# Designing a minibinder against a cupin domain

The target is a cupin domain-containing protein, a member of a family built around a small β-barrel.

Target sequence: MSIETSRPVQQRTVETVSARAVTDEGAAQIQIREVFTGKDGAPTFAMRRFDVAPGGHTPFHVHAWEHEVYILDGEGELRLEDGVRPFKKGDALMVPAGVRHQFAGTQRGSLQFLCMIPVQENC

Its site spans several strands and loops and mixes aromatic, aliphatic and charged side chains. The binder has 69 residues, with two helices, a connecting loop and a proline-rich tail.

Starting binder: VSRKLSRREQIAAAIIRRVDRVHERYFLRAEAQGKSNFRAHLTPAERRRLERLDRLERAAQKIYPPPPI

Predicted structure:
């Protein structure tokens, strides 16, 4: 007797996934595409693509889950309480739960990164 | 359809925003001074205040979990 049921394979072209502005306080000039999340049946982590316009950034915030990030294009910096870590296309970053952080692009260029977080109740 | 926040959730969200802004101010202050580690440059009073705010923020996040950004 099989203990697993078949689940449909899903495929998306990321540019066709709707972008929405991140309007959370402390965010600027940043859009999110929810590529696959718990709403799509992803059981473990949610995949999101962020597009950061020149001068854009996430909030400088902290939460109880980690980020795993891959920089798809552009450059910027990860701002932390204990320093600043520059990054560029091809870099990967892991921000542990409980670490205050901000992803920031440059003033003149755009930045695109892929971000995975654990599936949350609302994602 | 998003739901309306309860009074407790509104208060928790405001606490989180305030604590985040305090951290950002310390980051920017350090940056203006050419320093990269703002925690290393806090006075003892500032450090104690920030430690209290960190605990308050963690408690508030149990009431109002932050959006998944």
């Amino acid at each position: 007797m099989s203990i697993e049921t078949s689940r449909p394979v899903q495929q998306r072209t990321v540019e066709t996934v709707s972008a929405r502005a991140v309007t959370d306080e402390g965010a600027a000039q940043i859009q999110i595409r929810e590529v696959f999340t718990g709403k799509d049946g992803a059981p473990t982590f949610a995949m999101r693509r962020f597009d950061v316009a020149p001068g854009g950034h996430t909030p400088f915030h902290v939460h109880a889950w980690e980020h795993e990030v891959y920089i798809l294009d552009g450059e910027g910096e990860l701002r932390l309480e204990d320093g600043v870590r520059p990054f560029k296309k091809g870099d990967a970053l892991m921000v542990p739960a409980g670490v205050r952080h901000q992803f920031a692009g440059t003033q003149r260029g755009s930045l695109q990164f892929l971000c995975m977080i654990p599936v949350q109740e609302n994602c | 359809v998003s739901r309306k926040l309860s009074r407790r959730e509104q208060i928790a969200a405001a606490i989180i925003r305030r604590v985040d802004r305090v951290h950002e101010r310390y980051f920017l202050r350090a940056e203006a001074q050419g320093k990269s580690n703002f925690r290393a440059h806090l006075t003892p009073a500032e450090r104690r205040r920030l430690e209290r705010l960190d605990r308050l923020e963690r408690a508030a996040q149990k009431i109002y979990p932050p959006p998944p950004i």

All structures and binding outcomes here come from computation, not measurement. Every replacement is in the binder, and each mutant is made from the running best and compared with it.

## The tail and the helix faces

Problem: After the replacement of P to Y at position 67, in the tail, does predicted binding go down?

Solution: Yes, it goes down. P67 rests against target D24. The tyrosine instead lies on target R20 and hydrogen-bonds to target R20 and E34, while binder P68 picks up target W65, I117 and Q120. The new contacts bring no benefit, perhaps because proline holds the tail in a more suitable shape.

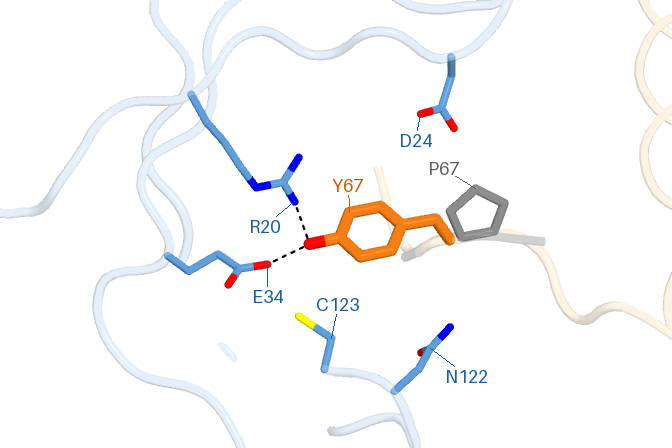
P to Y at position 67 near target R20, D24 and E34, with the old side chain gray, the new one orange and target residues blue. Only one of the repeated predictions is pictured each time, with dashes for its possible hydrogen bonds; the description keeps to bonds found in a majority of the models.

Problem: What is the predicted effect on binding of V to A at position 19 with F to I at position 27, both in helix 1?

Solution: Strongly negative. The mutant has no reliably modelled placement on the target. V19 only grazes target R100, whereas F27 lies against target F60, R79 and V84. Losing that broad ring is the likelier cause, though the pair does not isolate it.

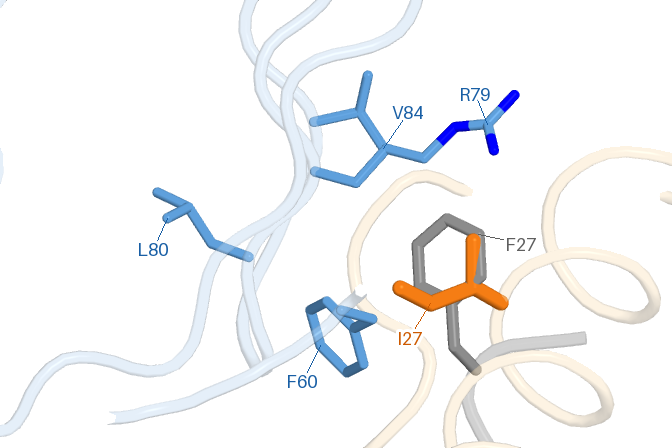
F to I at position 27, with target F60, R79, L80 and V84.

Problem: Would E to F at position 57, in helix 2, change how the binder is expected to bind?

Solution: Yes, it is predicted to bind far more weakly. E57 forms a salt bridge with target R100, and with phenylalanine no convincing complex emerges. A bulky, uncharged ring cannot supply that charge pairing, which may explain the drop.

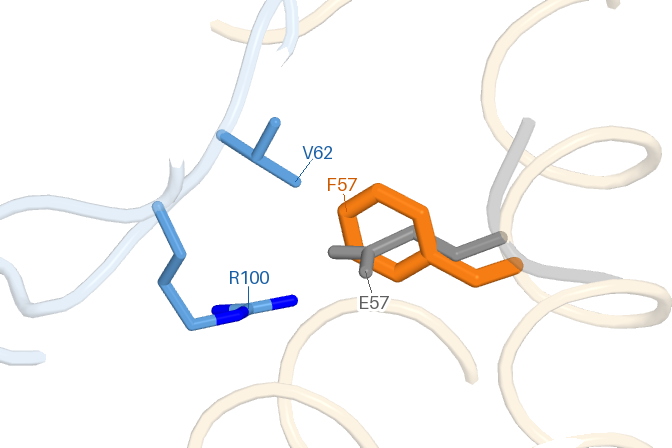
E to F at position 57, with target V62 and R100.

Problem: With F to D at position 27 and I to V at position 69, the last residue, does computed binding fall?

Solution: Yes, steeply, and the binder's placement becomes uncertain. Aspartate puts a charge where F27 covers a largely nonpolar patch. Valine shortens a side chain that touches target V22, D24, F50, P59 and H61. Either could contribute, though this mutant and the earlier one lacking F27 fare similarly.

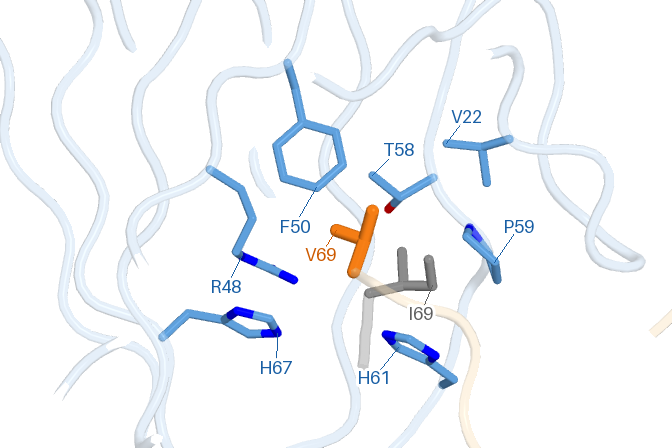
I to V at position 69, with target V22, F50, P59 and H61.

## Around target F60 and the neighbouring strands

Problem: What does E to Y at position 24, in helix 1, do to predicted binding?

Solution: Positive. The glutamate hardly reaches target F60 and Q102, while the tyrosine settles against both. The gain could come from that packing or from removing a charge beside an aromatic ring. This mutant becomes the running best.

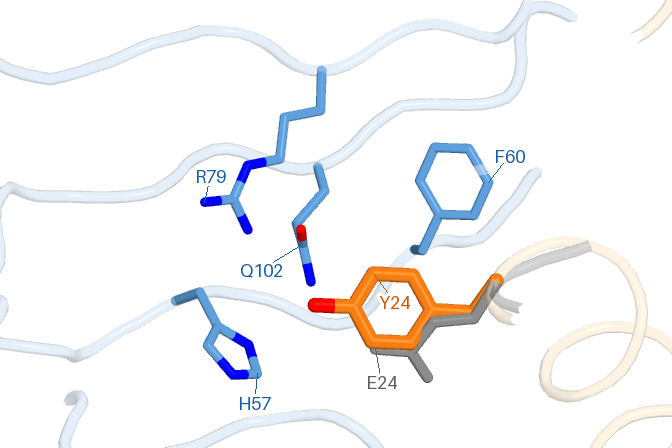
E to Y at position 24, with target H57, F60, R79 and Q102.

Problem: Would H to A at position 23, also in helix 1, alter modelled binding?

Solution: Yes, it is predicted to be stronger. H23 touches target F60 and R100 and hydrogen-bonds to that arginine. Alanine gives up the bond but keeps both packing contacts. A small side chain that favors helices may simply fit better here. The running best now carries A23 and Y24.

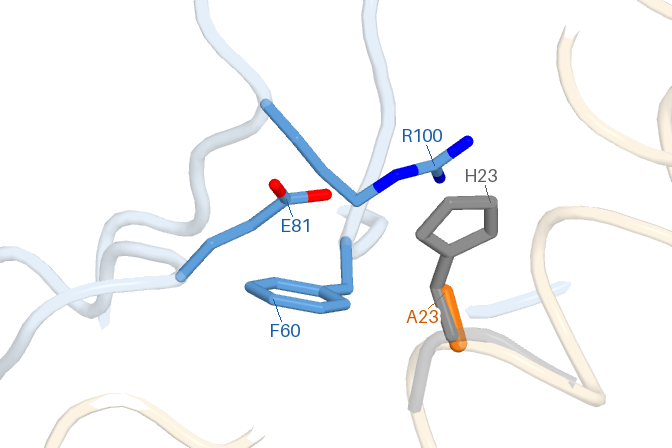
H to A at position 23, with target F60, E81 and R100.

Problem: After F to Y at position 38, in the connecting loop, and Q to H at position 61, in helix 2, does predicted binding drop?

Solution: No, it stays about level. Y38 keeps the phenylalanine's packing on target F60 and E81 and its backbone bond to E81, and adds another hydrogen bond to that glutamate. Binder H61 leans on target V62 in place of the glutamine's bond to its backbone, and binder P66 gains target H63. The replacements may both be neutral or may offset each other, and neither is kept.

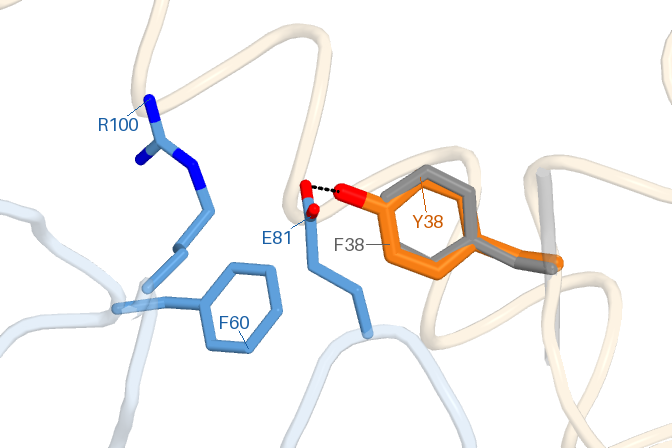
F to Y at position 38, with target F60, E81 and R100.

Problem: What is the computed effect on binding of V to A at position 19 with E to R at position 31, both in helix 1?

Solution: Positive. Position 19 just brushes target R100 with either side chain. E31 sits near the like charge of target E77, and arginine turns this into a salt bridge, although it is itself close to target R79. In the loop, S36 gains packing on target G83 and V84, and N37 bonds to the backbone of target D82. Y24 loses a hydrogen bond to target Q102. The charge reversal is the plausible driver, but it is not tested alone. Both replacements join the running best.

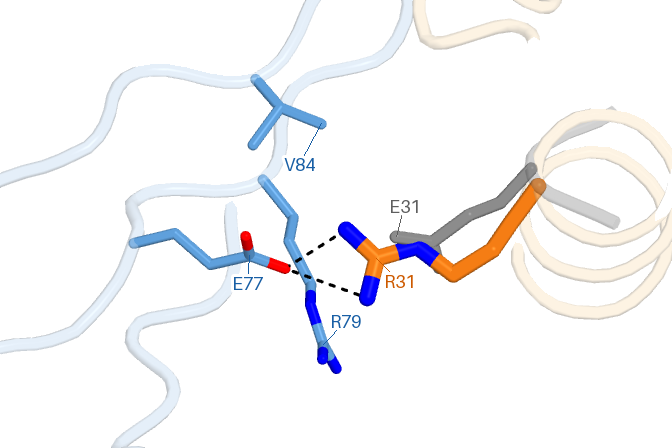
E to R at position 31, with target E77, R79 and V84.

## The connecting loop and the flanking helices

Problem: Would F to H at position 38 make the binder bind any differently in the model?

Solution: Yes, it is expected to bind more weakly. Histidine keeps the contacts with target E81 and adds a bond to its backbone, but no longer reaches target F60. The S36 packing and the N37 bond to target D82 also disappear. Phenylalanine and tyrosine both reach F60, which suggests that the larger ring helps seat the loop.

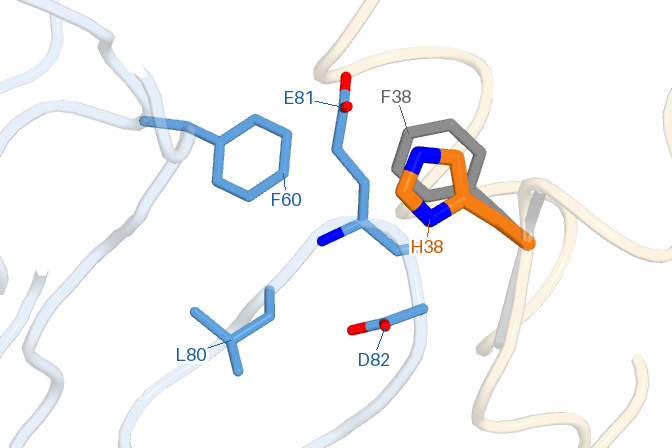
F to H at position 38, with target F60, L80, E81 and D82.

Problem: Following Y to S at position 24, does predicted binding go down?

Solution: No, it holds about level. Serine gives up the tyrosine's packing on target F60 and Q102 and only skims F60. The ring therefore seems dispensable in this design, and the earlier gain may owe more to removing glutamate. The running best keeps Y24.

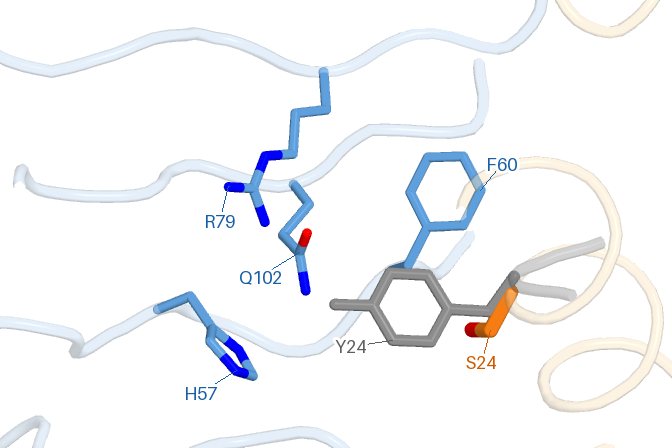
Y to S at position 24, with target F60 and Q102.

Problem: How does N to Y at position 37, in the loop, affect modelled binding?

Solution: Negative. Tyrosine still touches target D82 but lacks the asparagine's bond to its backbone. Binder F38 and R39 lose their backbone bonds to target E81, and S36 loses its packing on target G83, though Y24 regains its bond to target Q102. The small polar asparagine probably helps align the loop with the target's backbone.

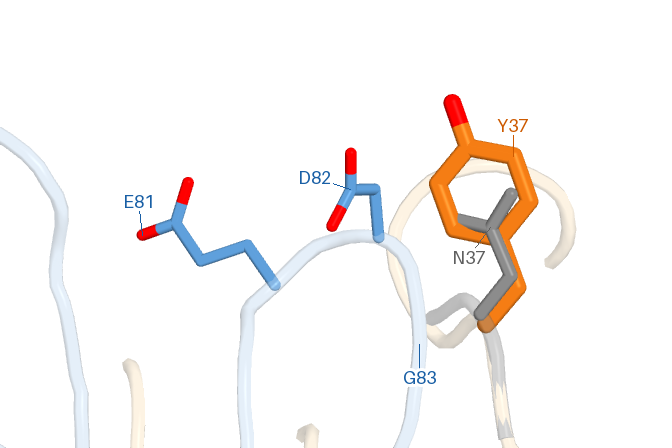
N to Y at position 37, with target E81, D82 and G83.

Problem: Would Q to K at position 61 change the expected strength of binding?

Solution: Yes, it is predicted to be much weaker. Lysine keeps the hydrogen bond to the backbone of target V62. The S36 packing and the N37 bond to target D82 are lost, while Y24 bonds to target Q102 and the I69 backbone to target R48. These shifts do not explain so large a fall. The added positive charge may be unwelcome here.

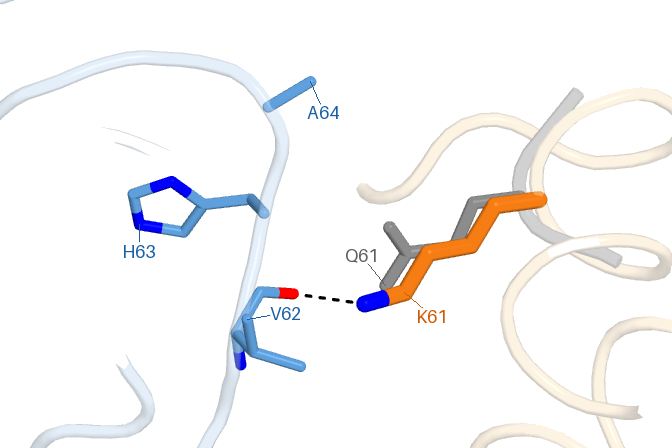
Q to K at position 61, with target V62, H63 and A64.

Problem: After R to E at position 31 and P to N at position 66, in the tail, does computed binding decline?

Solution: Yes, it declines. E31 loses the salt bridge to target E77 and only grazes target V84, and N66 has little of the proline's contact with target W65. S36 loses its backbone bond and packing at target G83, and R39 comes near the like charge of target R100. New bonds from Y24 to target Q102 and N37 to target D82 do not compensate. The result fits a preference for arginine at 31, but the lost proline may share the blame.

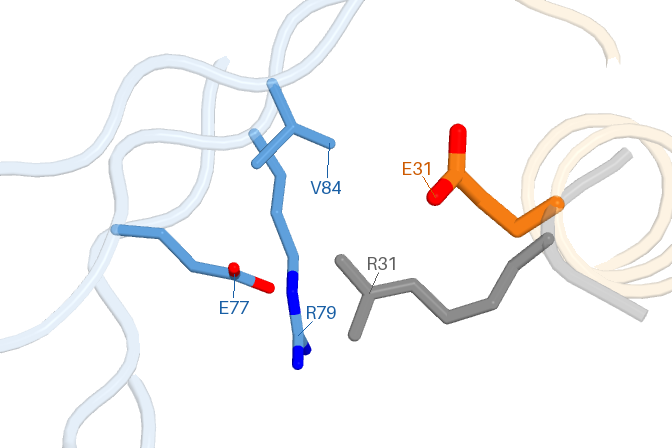
R to E at position 31, with target E77, R79 and V84.

## The tip of the tail and the central contacts

Problem: What is the predicted effect on binding of P to M at position 68 with I to Q at position 69?

Solution: Negative. P68 bonds through its backbone to target R48 and touches target N122 and C123. Methionine spreads over target W65, I117, Q120 and C123 but loses that bond. Q69 keeps target H61 and trades target D24 and P59 for F50. The missing bond or the polar glutamine in a partly hydrophobic pocket could be responsible.

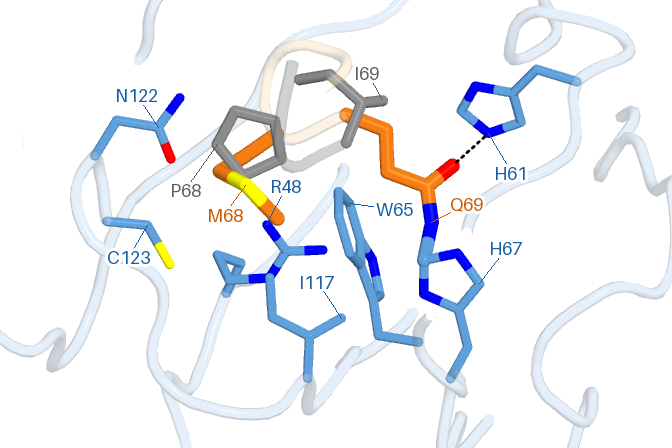
P to M at position 68 and I to Q at position 69, with target R48, H61, W65, I117 and C123.

Problem: Would P to S at position 68, alone, leave predicted binding any different?

Solution: No, essentially no different. Serine preserves the backbone bond to target R48 and touches target Q120 and C123, while P66 gains target H63. The bond may matter more than the proline ring. The running best retains P68.

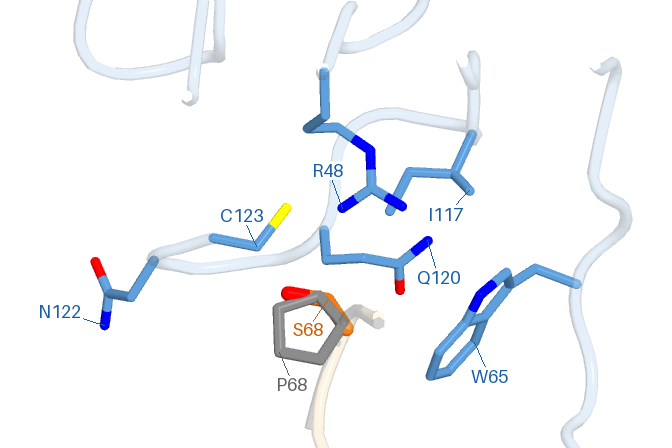
P to S at position 68, with target R48, Q120, N122 and C123.

Problem: With D to N at position 20, in helix 1, does modelled binding go down?

Solution: No, it stays about level. Asparagine still lies against target H61, and the salt bridge to target R100 becomes a hydrogen bond. A neutral polar partner seems sufficient, perhaps because binder E57 also pairs with that arginine. D20 stays.

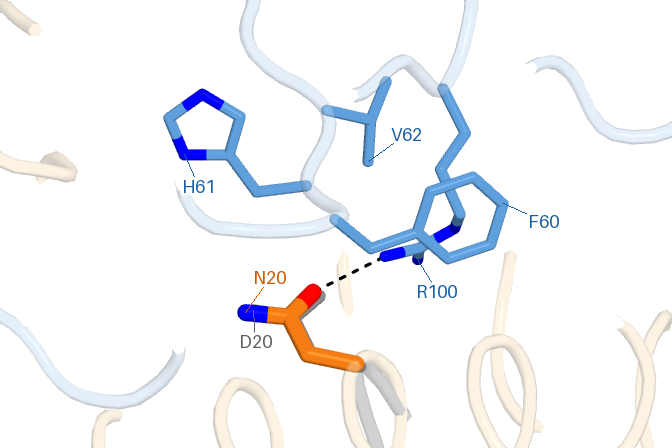
D to N at position 20, with target F60, H61 and R100.

Problem: What does F to Y at position 27 do to expected binding?

Solution: Negative. Tyrosine keeps target F60 and R79 but loses V84. The S36 packing and the N37 bond to target D82 go too, although Y24 bonds to target Q102. The extra hydroxyl may crowd the place where helix 1 and the loop meet the target.

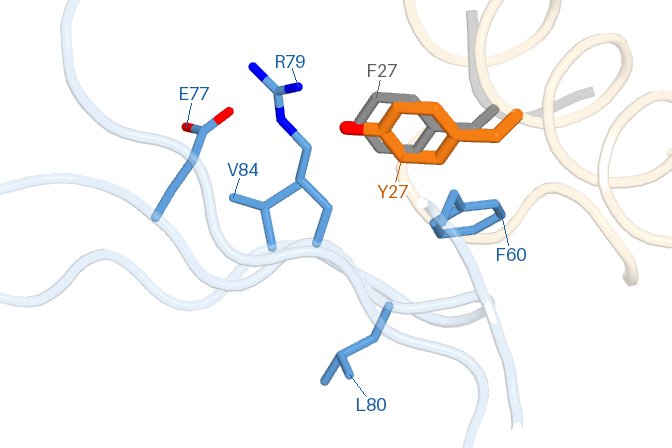
F to Y at position 27, with target F60, R79 and V84.

Problem: Would S to R at position 36, in the loop, with I to L at position 69 change computed binding?

Solution: No, predicted binding is about the same. R36 keeps the backbone bond to target G83 and touches target V84, but no longer packs against G83. L69 adds target V22 and F50 to the isoleucine's contacts and bonds through its backbone to target R48. Y24 bonds to target Q102, while P67 leaves target D24. The wider contact brings no net gain, and neither replacement is kept.

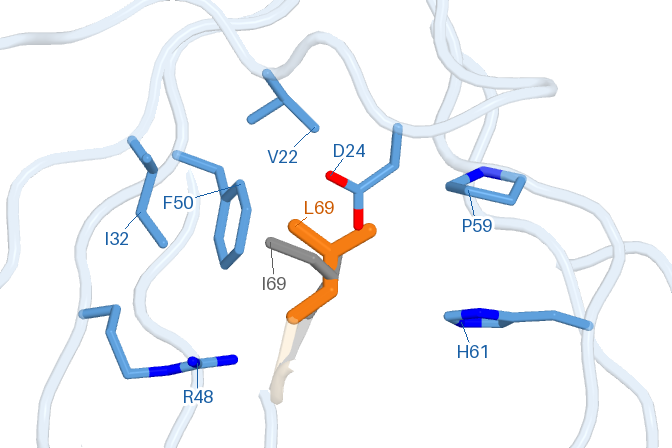
I to L at position 69, with target V22, D24, R48, F50, P59 and H61.

## What this target wants

The overall best carries V to A at position 19, H to A at position 23, E to Y at position 24 and E to R at position 31. It is predicted to bind far better than the start, with a confidently modelled interface.

Final binder: VSRKLSRREQIAAAIIRRADRVAYRYFLRARAQGKSNFRAHLTPAERRRLERLDRLERAAQKIYPPPPI

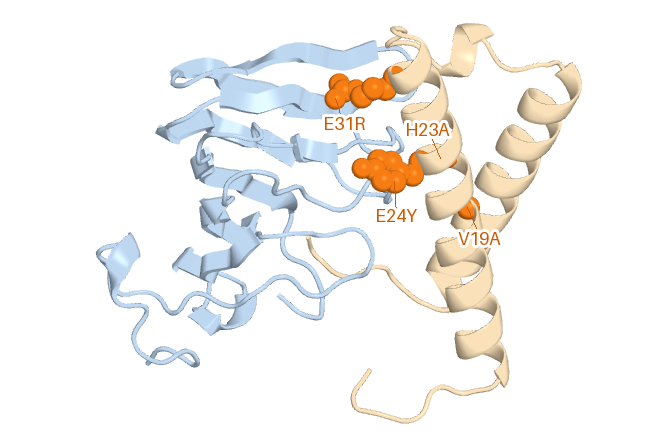
The final complex, with the target pale blue, the binder pale orange and the side chains that differ from the start as orange spheres.

The predictions favor aromatic cover for target F60, from phenylalanine at binder position 27 and phenylalanine or possibly tyrosine at 38. Beside these, they favor alanine over histidine at 23 and an uncharged residue at 24.

Among the polar contacts, they favor glutamate at 57 facing target R100, aspartate or asparagine at 20, and probably arginine at 31 facing target E77. Asparagine at 37 appears to support the loop's backbone pairing with target E81 to G83. Binder R17 and R21 pair with target E25, and R39 with target E81, but these positions are untested.

In the tail, the predictions favor proline at 67, proline or serine at 68 with its backbone bonded to target R48, and isoleucine or perhaps leucine at 69. They argue against replacing F27, even with tyrosine, and against tyrosine at 37 or 67, histidine at 38, phenylalanine at 57 and lysine in place of glutamine at 61.